# A helical minibinder against an Actinomycetes acyl carrier protein

Target, an acyl carrier protein from Actinomycetes (possibly one domain of it): MEKTAVLAQLKEYLETEVLRDTAIELTDETPLLEWGILTSLMTAQLVGHIRESYGLYVPAEKVVGAHFRNLDSITDLVLELDGDPHARI

Starting design, an 81-residue minibinder: SNMTPKEKRSVLRMLRILLFNVKQDRLKKQKKLPDEFREVLVKLMSDEQVEMYDEVNDLADEGASKEEIIEVLEELIESVN

Folding the sequences together gives this model.
């Protein structure tokens, strides 16, 4: 699983589902939590999207601000889970 | 002033995120972008544009209507495009 591909896919998802019709283009460092883009509801939906798209289980203890701060941190979480046999569904 | 295309995209991204938050009625604790935002914008925008940005934040702090805030912010975004 390649970092640039995962980042582009997560970016497309957020821009399509959360930021529809806004003309906002996210960068990998845009503060999603701090700037009010990613709410708790949207975070739960994103966790579901990760499961559906990558077959990866996100443990509840990893659903925290440090992992969901921006696209870069979320991508790193997906890559971490991809390398963990216990995270595969 | 003459922002590069990259600088213009960065400024518009910040302003459109602020507009998104204003329209979503998420003005409780996060009615404005972090204070460091102004430091970036001052380097890139004209004095008149910075005054409009400051007016948006002042209106939000004073509890002005959402419509009034959106009007100023959309004018600012238009001036950057």
């Amino acid at each position: 699983m390649e970092k640039t591909a995962v980042l582009a896919q997560l970016k497309e998802y957020l821009e399509t589902e959360v930021l529809r019709d806004t003309a906002i283009e996210l960068t990998d460092e845009t503060p999603l939590l701090e700037w009010g883009i990613l709410t708790s509801l949207m975070t739960a939906q994103l966790v579901g999207h990760i499961r559906e798209s990558y077959g990866l289980y996100v443990p509840a203890e990893k659903v925290v601000g440090a992992h969901f701060r921006n696209l870069d941190s979320i991508t790193d979480l997906v890559l971490e889970l991809d390398g963990d046999p216990h995270a595969r569904i | 002033s003459n922002m590069t295309p990259k600088e213009k995209r960065s400024v518009l991204r910040m302003l459109r995120i602020l507009l998104f938050n204003v329209k979503q009625d998420r003005l409780k604790k996060q009615k404005k972008l972090p204070d460091e935002f102004r430091e970036v914008l001052v380097k890139l925008m004209s004095d008149e544009q910075v005054e409009m940005y400051d007016e948006v934040n002042d209106l939000a702090d004073e509890g002005a209507s959402k419509e009034e805030i959106i009007e100023v912010l959309e004018e600012l975004i238009e001036s950057v495009n």

The site consists mostly of target loop residues, Thr22 to Glu25 and Glu34 to Thr39, with Val18 and Leu19 from a neighboring helix. The binder meets it with Arg13, Arg16, Ile17, Phe20 and Asn21 on its first helix, and Arg26, Leu33, Pro34, Glu36 and Phe37 on its second.

All structures and binding effects here are computed predictions, not experimental measurements. Each mutant carries replacements in the binder and is built on, and compared with, the best design so far.

## 1. p.Arg16Ala and p.Phe20Leu

This pair is expected to reduce affinity sharply. Binder Arg16 lies against target Ala23 and Ile24, and Phe20 against target Leu19. Both replacements shrink the side chain, probably leaving nonpolar surface uncovered, and no reliable complex is predicted. The starting design stays.

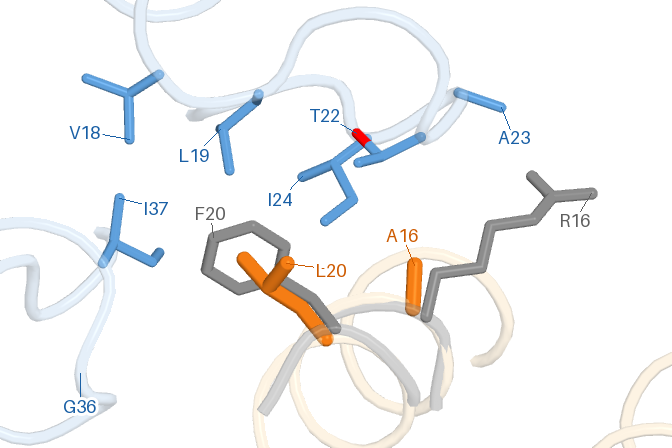
Mutant p.Arg16Ala with p.Phe20Leu, overlaid on the earlier pose near target Leu19, Ala23 and Ile24, with old side chains gray, new ones orange and target residues blue. In every panel, a dashed line is a polar contact in that particular model; the text follows the consensus of the predictions, so the two can differ.

## 2. p.Met14Asn and p.Phe37Leu

The calculation strongly disfavors this mutant and cannot place it with confidence. Binder Met14 only grazes target Trp35, while Phe37 rests against it. Losing an aromatic partner and adding a polar neighbor could each suit the tryptophan poorly.

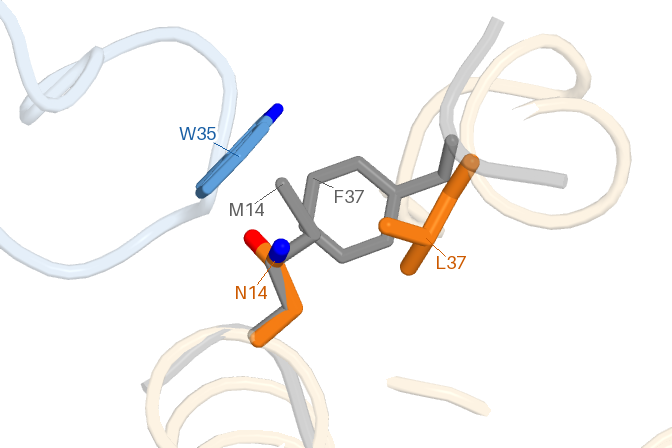
Replacements p.Met14Asn and p.Phe37Leu beside target Trp35.

## 3. p.Asn21Lys

Lysine here is predicted to impair binding severely. Binder Asn21 hydrogen-bonds to the backbone of target Trp35, and the mutant has no dependable pose. Lysine can donate hydrogen bonds too, but is probably too long and flexible to reproduce this one.

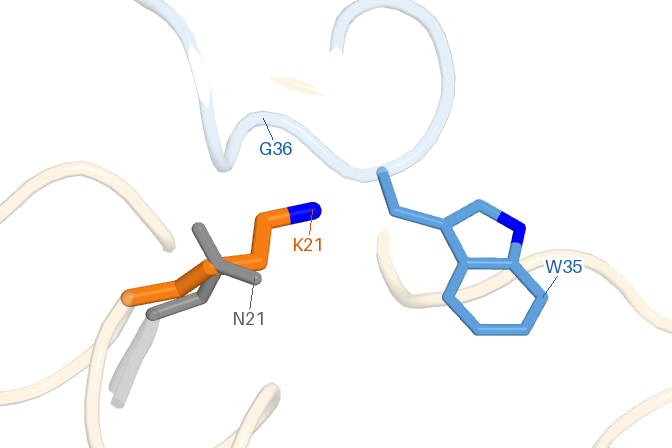
Replacement p.Asn21Lys near target Trp35 and Gly36.

## 4. p.Arg13Lys and p.Phe20His

Together these are expected to reduce affinity greatly, and the docking becomes uncertain. Binder Arg13 hydrogen-bonds to the backbone of target Glu25; lysine keeps the charge but changes the donor geometry. Histidine puts a polar ring where Phe20 meets target Leu19. This mutant cannot separate the two effects.

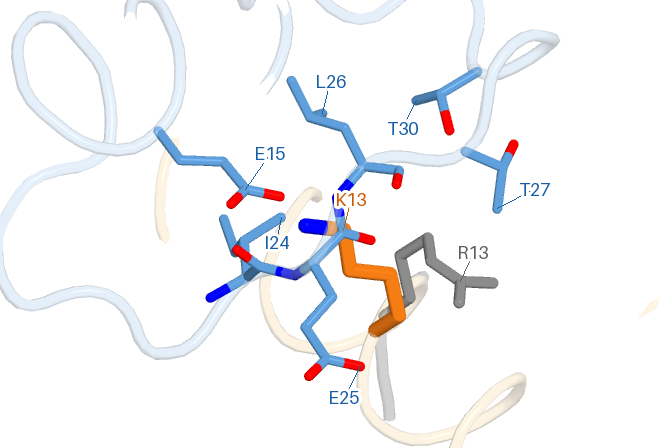
Replacement p.Arg13Lys, overlaid on the earlier pose near target Ile24 and Glu25.

## 5. p.Phe20Thr and p.Phe37Ser

This combination is heavily disfavored by the calculation. It removes the binder's rings from both target Leu19 and target Trp35. Small hydroxyl-bearing side chains are unlikely to fill either space, and no convincing arrangement emerges.

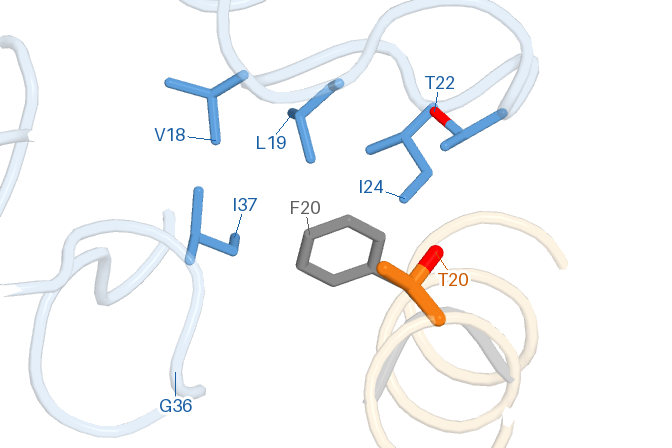
Replacement p.Phe20Thr, overlaid on the earlier pose near target Val18, Leu19 and Ile24.

## 6. p.Asn21Asp

A large loss of affinity is expected, with the binder's position left unresolved. Aspartate matches asparagine in size but has no side-chain donor to offer the backbone of target Trp35. Taken with the lysine mutant, this suggests that the position needs both short reach and a donor.

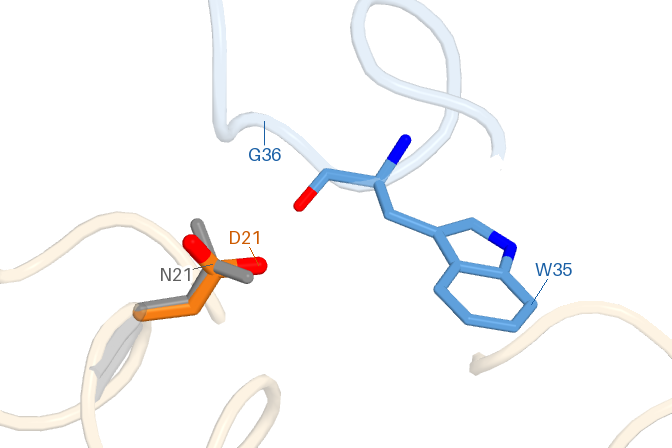
Replacement p.Asn21Asp, overlaid on the earlier pose near target Trp35 and Gly36.

## 7. p.Arg16Trp and p.Arg26Asn

Binding is predicted to be badly impaired, and no trustworthy pose remains. Tryptophan puts a rigid ring where binder Arg16 meets target Ala23 and Ile24. Binder Arg26 hydrogen-bonds to the backbone of target Gly36 and leans on Thr39, which asparagine may be too short to reach.

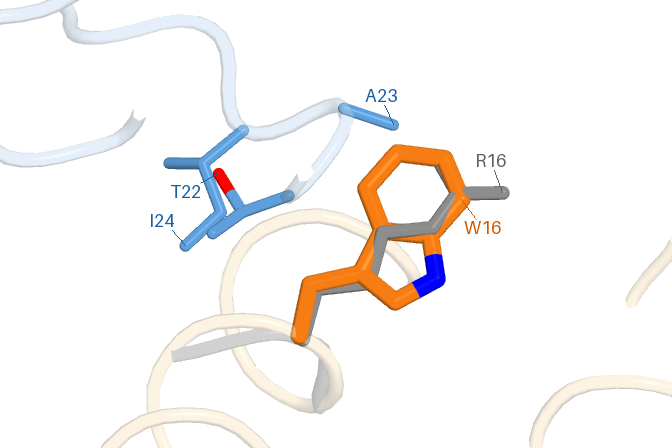
Replacement p.Arg16Trp, overlaid on the earlier pose near target Thr22, Ala23 and Ile24.

## 8. p.Ile17Trp and p.Phe37Tyr

The calculation disfavors this pair by a wide margin. Binder Ile17 nestles among target Ile24, Trp35 and Ile37, where tryptophan may not fit. Tyrosine adds a hydroxyl to the ring that meets target Trp35. With no reliable complex, the cause remains open.

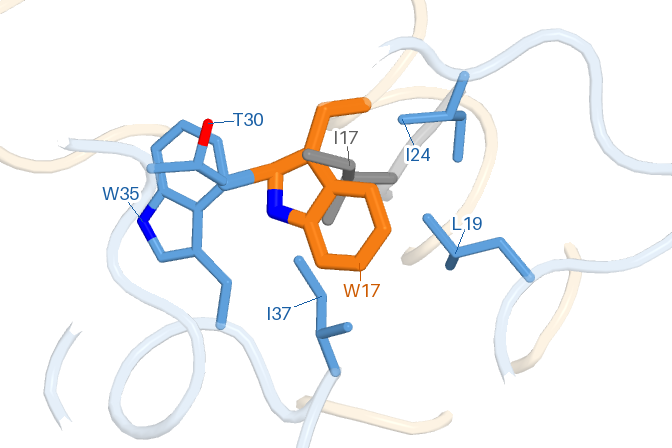
Replacement p.Ile17Trp among target Ile24, Trp35 and Ile37.

## 9. p.Phe20His

Alone, this replacement is expected to reduce affinity steeply, so it could account for the result of mutant 4. The pose is again uncertain. Histidine remains aromatic, suggesting that target Leu19 needs a large, nonpolar partner and that a ring is not enough.

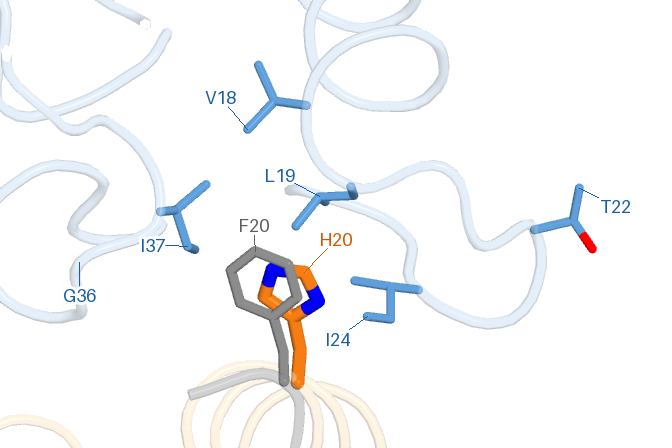
Replacement p.Phe20His near target Val18, Leu19, Ile24 and Ile37.

## 10. p.Arg16Trp

Tryptophan by itself is predicted to impair binding greatly and gives no settled pose. Arginine's flexible stem may follow target Ala23 and Ile24 in a way the ring cannot, and its charge may suit this acidic target. Mutant 7 therefore says little about binder Arg26.

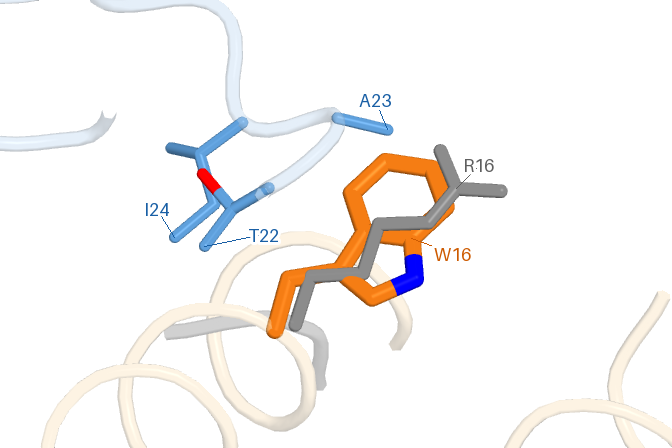
Replacement p.Arg16Trp beside target Thr22, Ala23 and Ile24.

## 11. p.Arg13Gln and p.Phe37Met

This mutant is disfavored, though less heavily than the preceding ones. Glutamine could still donate to the backbone of target Glu25, and methionine offers target Trp35 a nonpolar surface. The predicted pose is too uncertain to show whether either contact survives.

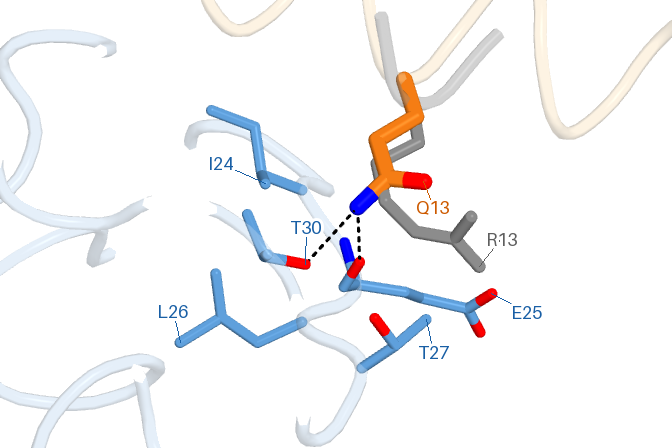
Replacement p.Arg13Gln near target Ile24, Glu25 and Leu26.

## 12. p.Ile17Asn

Affinity is expected to fall sharply, and the binder no longer docks convincingly. Asparagine brings an amide into the hydrophobic cluster of target Ile24, Trp35 and Ile37. It probably fits less snugly than isoleucine and pays for being shielded from water.

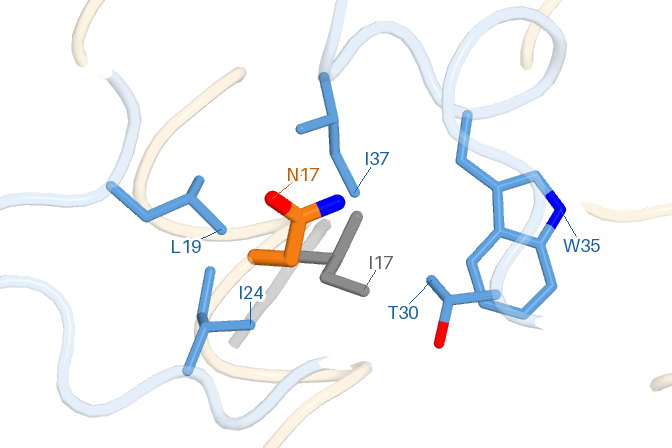
Replacement p.Ile17Asn, overlaid on the earlier pose among target Ile24, Trp35 and Ile37.

## 13. p.Arg16Tyr and p.Ile17Leu

These replacements are predicted to impair binding severely, leaving no credible pose. Tyrosine presents another rigid ring to target Ala23 and Ile24. Leucine keeps the hydrophobicity of binder Ile17 but moves its branch point. Whether leucine alone would be tolerated is unknown.

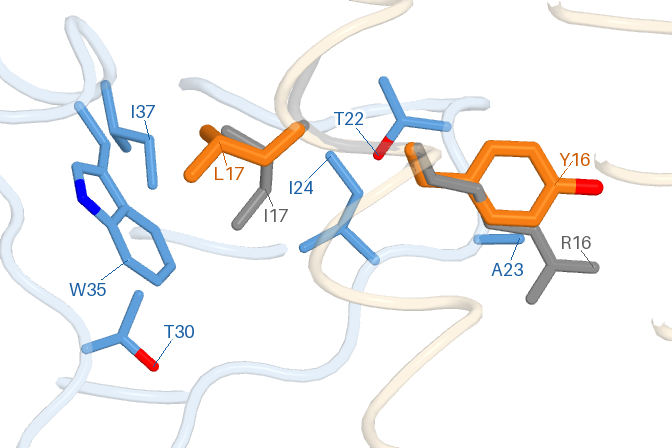
Replacements p.Arg16Tyr and p.Ile17Leu, overlaid on the earlier pose near target Ala23, Ile24, Trp35 and Ile37.

## 14. p.Arg26Tyr

The calculation strongly disfavors tyrosine here and finds no secure placement. A stiff, neutral ring probably cannot copy the way binder Arg26 extends to the backbone of target Gly36 and lies along Thr39.

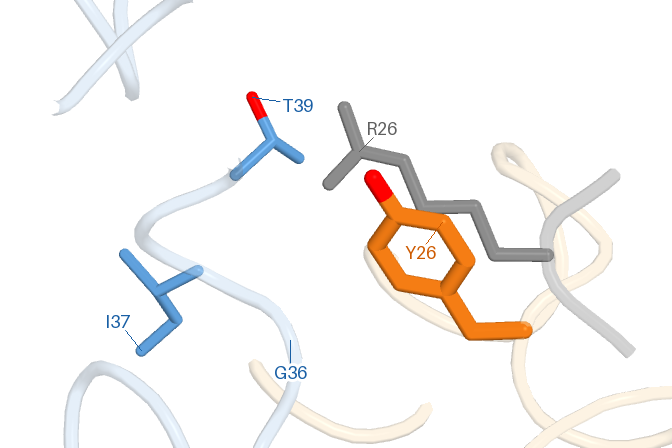
Replacement p.Arg26Tyr near target Gly36, Ile37 and Thr39.

## 15. p.Arg13Gln and p.Arg16Pro

This pair is expected to reduce affinity greatly, with no dependable complex. Both binder arginines facing target Ala23 to Glu25 are gone. Proline also lacks a backbone NH and may distort the binder's first helix.

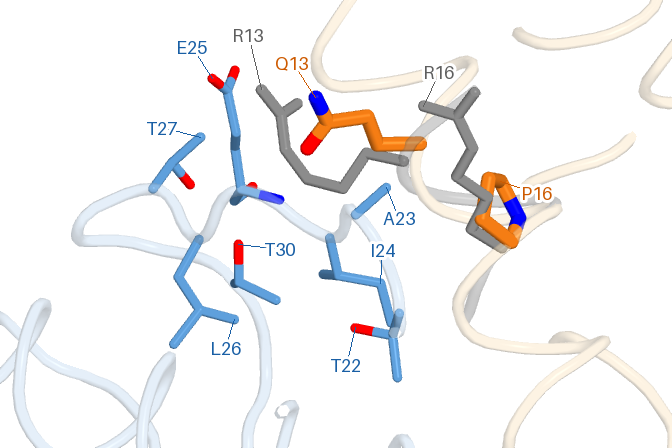
Replacements p.Arg13Gln and p.Arg16Pro, overlaid on the earlier pose near target Ala23, Ile24 and Glu25.

## 16. p.Arg16Gln and p.Arg26Gln

Binding is predicted to suffer badly, and the pose is unresolved. Glutamine is flexible and suits helices, but is shorter than arginine and neutral. Lost reach toward target Ile24 and Thr39, or lost charge, could be responsible.

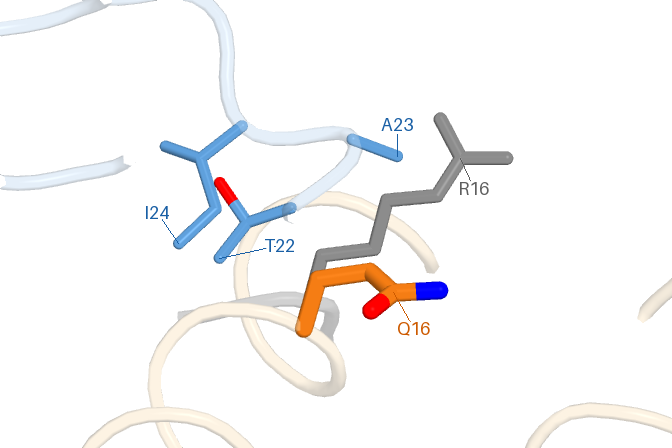
Replacement p.Arg16Gln beside target Thr22, Ala23 and Ile24.

## 17. p.Ile17Pro

Proline is heavily disfavored by the calculation and yields no reliable pose. It probably both underfills the space among target Ile24, Trp35 and Ile37 and bends the binder's first helix. The starting design is still the best design so far.

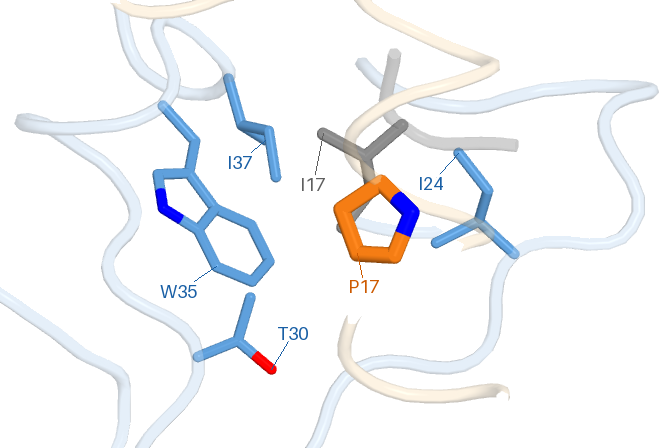
Replacement p.Ile17Pro near target Ile24, Trp35 and Ile37.

## 18. p.Leu33Thr

This replacement is predicted to improve binding and is carried forward. Binder Leu33 rests on target Trp35, whereas the smaller, more polar threonine makes no consistent contact with the target. The contacts do not explain the gain.

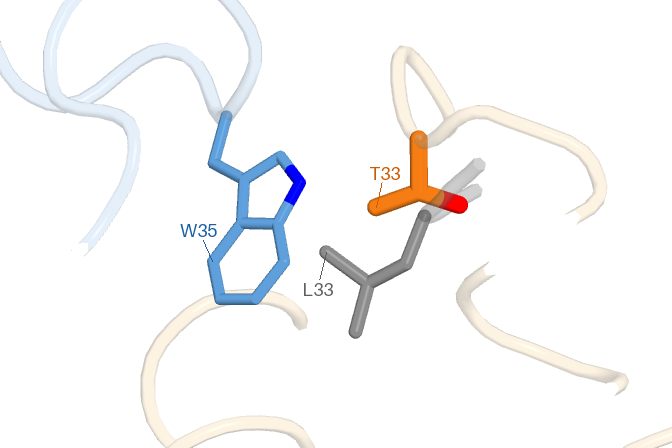
Replacement p.Leu33Thr beside target Trp35.

## 19. p.Arg13Asn and p.Pro34Phe

Added to p.Leu33Thr, this pair is expected to enhance affinity greatly, and both replacements are kept. Binder Asn13 preserves the hydrogen bond to the backbone of target Glu25 and also nestles against that residue. Binder Pro34 only brushes target Glu34 and Trp35 in the preceding design, and Phe34 has no lasting target contact.

Elsewhere, binder Phe20 gains contact with target Ile24 and Ile37, and binder Gln30 with target Trp35, while binder Met14 loses touch with that tryptophan. The binder may be seating differently, but neither replacement can be credited alone.

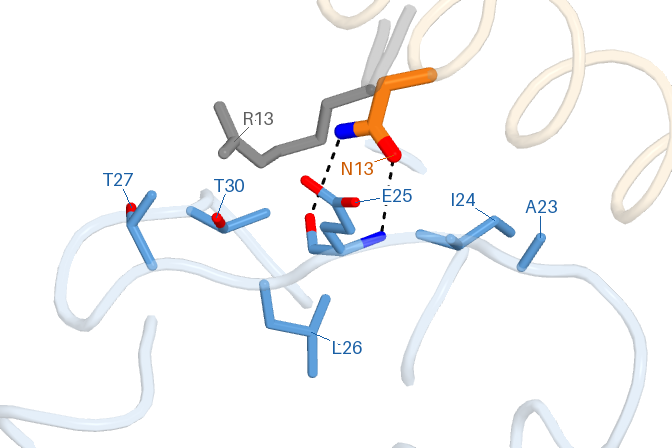
Replacement p.Arg13Asn near target Ala23, Ile24, Glu25 and Leu26.

## The final design

The best design overall carries p.Arg13Asn, p.Leu33Thr and p.Pro34Phe: SNMTPKEKRSVLNMLRILLFNVKQDRLKKQKKTFDEFREVLVKLMSDEQVEMYDEVNDLADEGASKEEIIEVLEELIESVN

It is predicted to bind far better than the starting design, and its interface is modelled with confidence. In this complex, binder Thr33 does reach the target, hydrogen-bonding to the backbone of Glu34 and touching Trp35. Binder Arg26 still rests on target Thr39 but no longer bonds to Gly36.

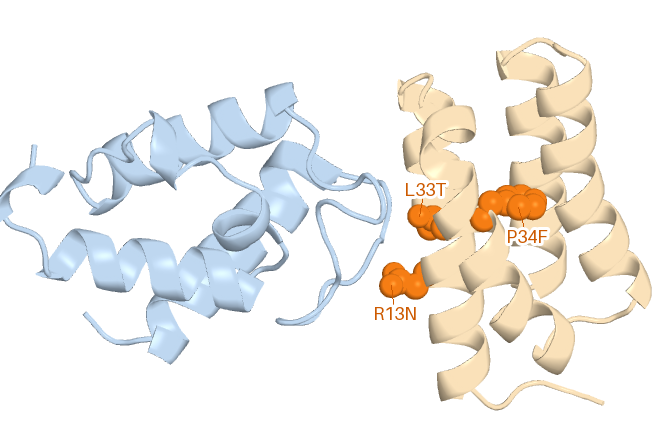
The whole final complex, with the target pale blue, the binder pale orange and side chains that differ from the start as orange spheres.

## What this target wants from a binder

The predictions favor a hydrophobic center on the binder's first helix: a compact, branched Ile17 among target Ile24, Trp35 and Ile37, and a large, nonpolar Phe20 over target Leu19, Ile24 and Ile37. Around it, they favor short neutral amides that bond to the target's loop backbone, Asn21 at Trp35 and Asn13 at Glu25, though Asn13 is tested only alongside Phe34.

Long, flexible arginines are preferred at binder position 16, against target Ala23 and Ile24, and at position 26, against target Thr39. On the second helix, threonine is favored over leucine at 33, and joins Gln30 and Phe37 around target Trp35. Phe37 is a sensible residue to keep, although it is never replaced alone.

The calculations argue against polar residues at binder positions 17 and 20, proline at 17, lysine or aspartate at 21, and bulky rings at 16 and 26. Binder Glu36 remains close to the like-charged target Glu34, and the effect of relieving that pairing is untested.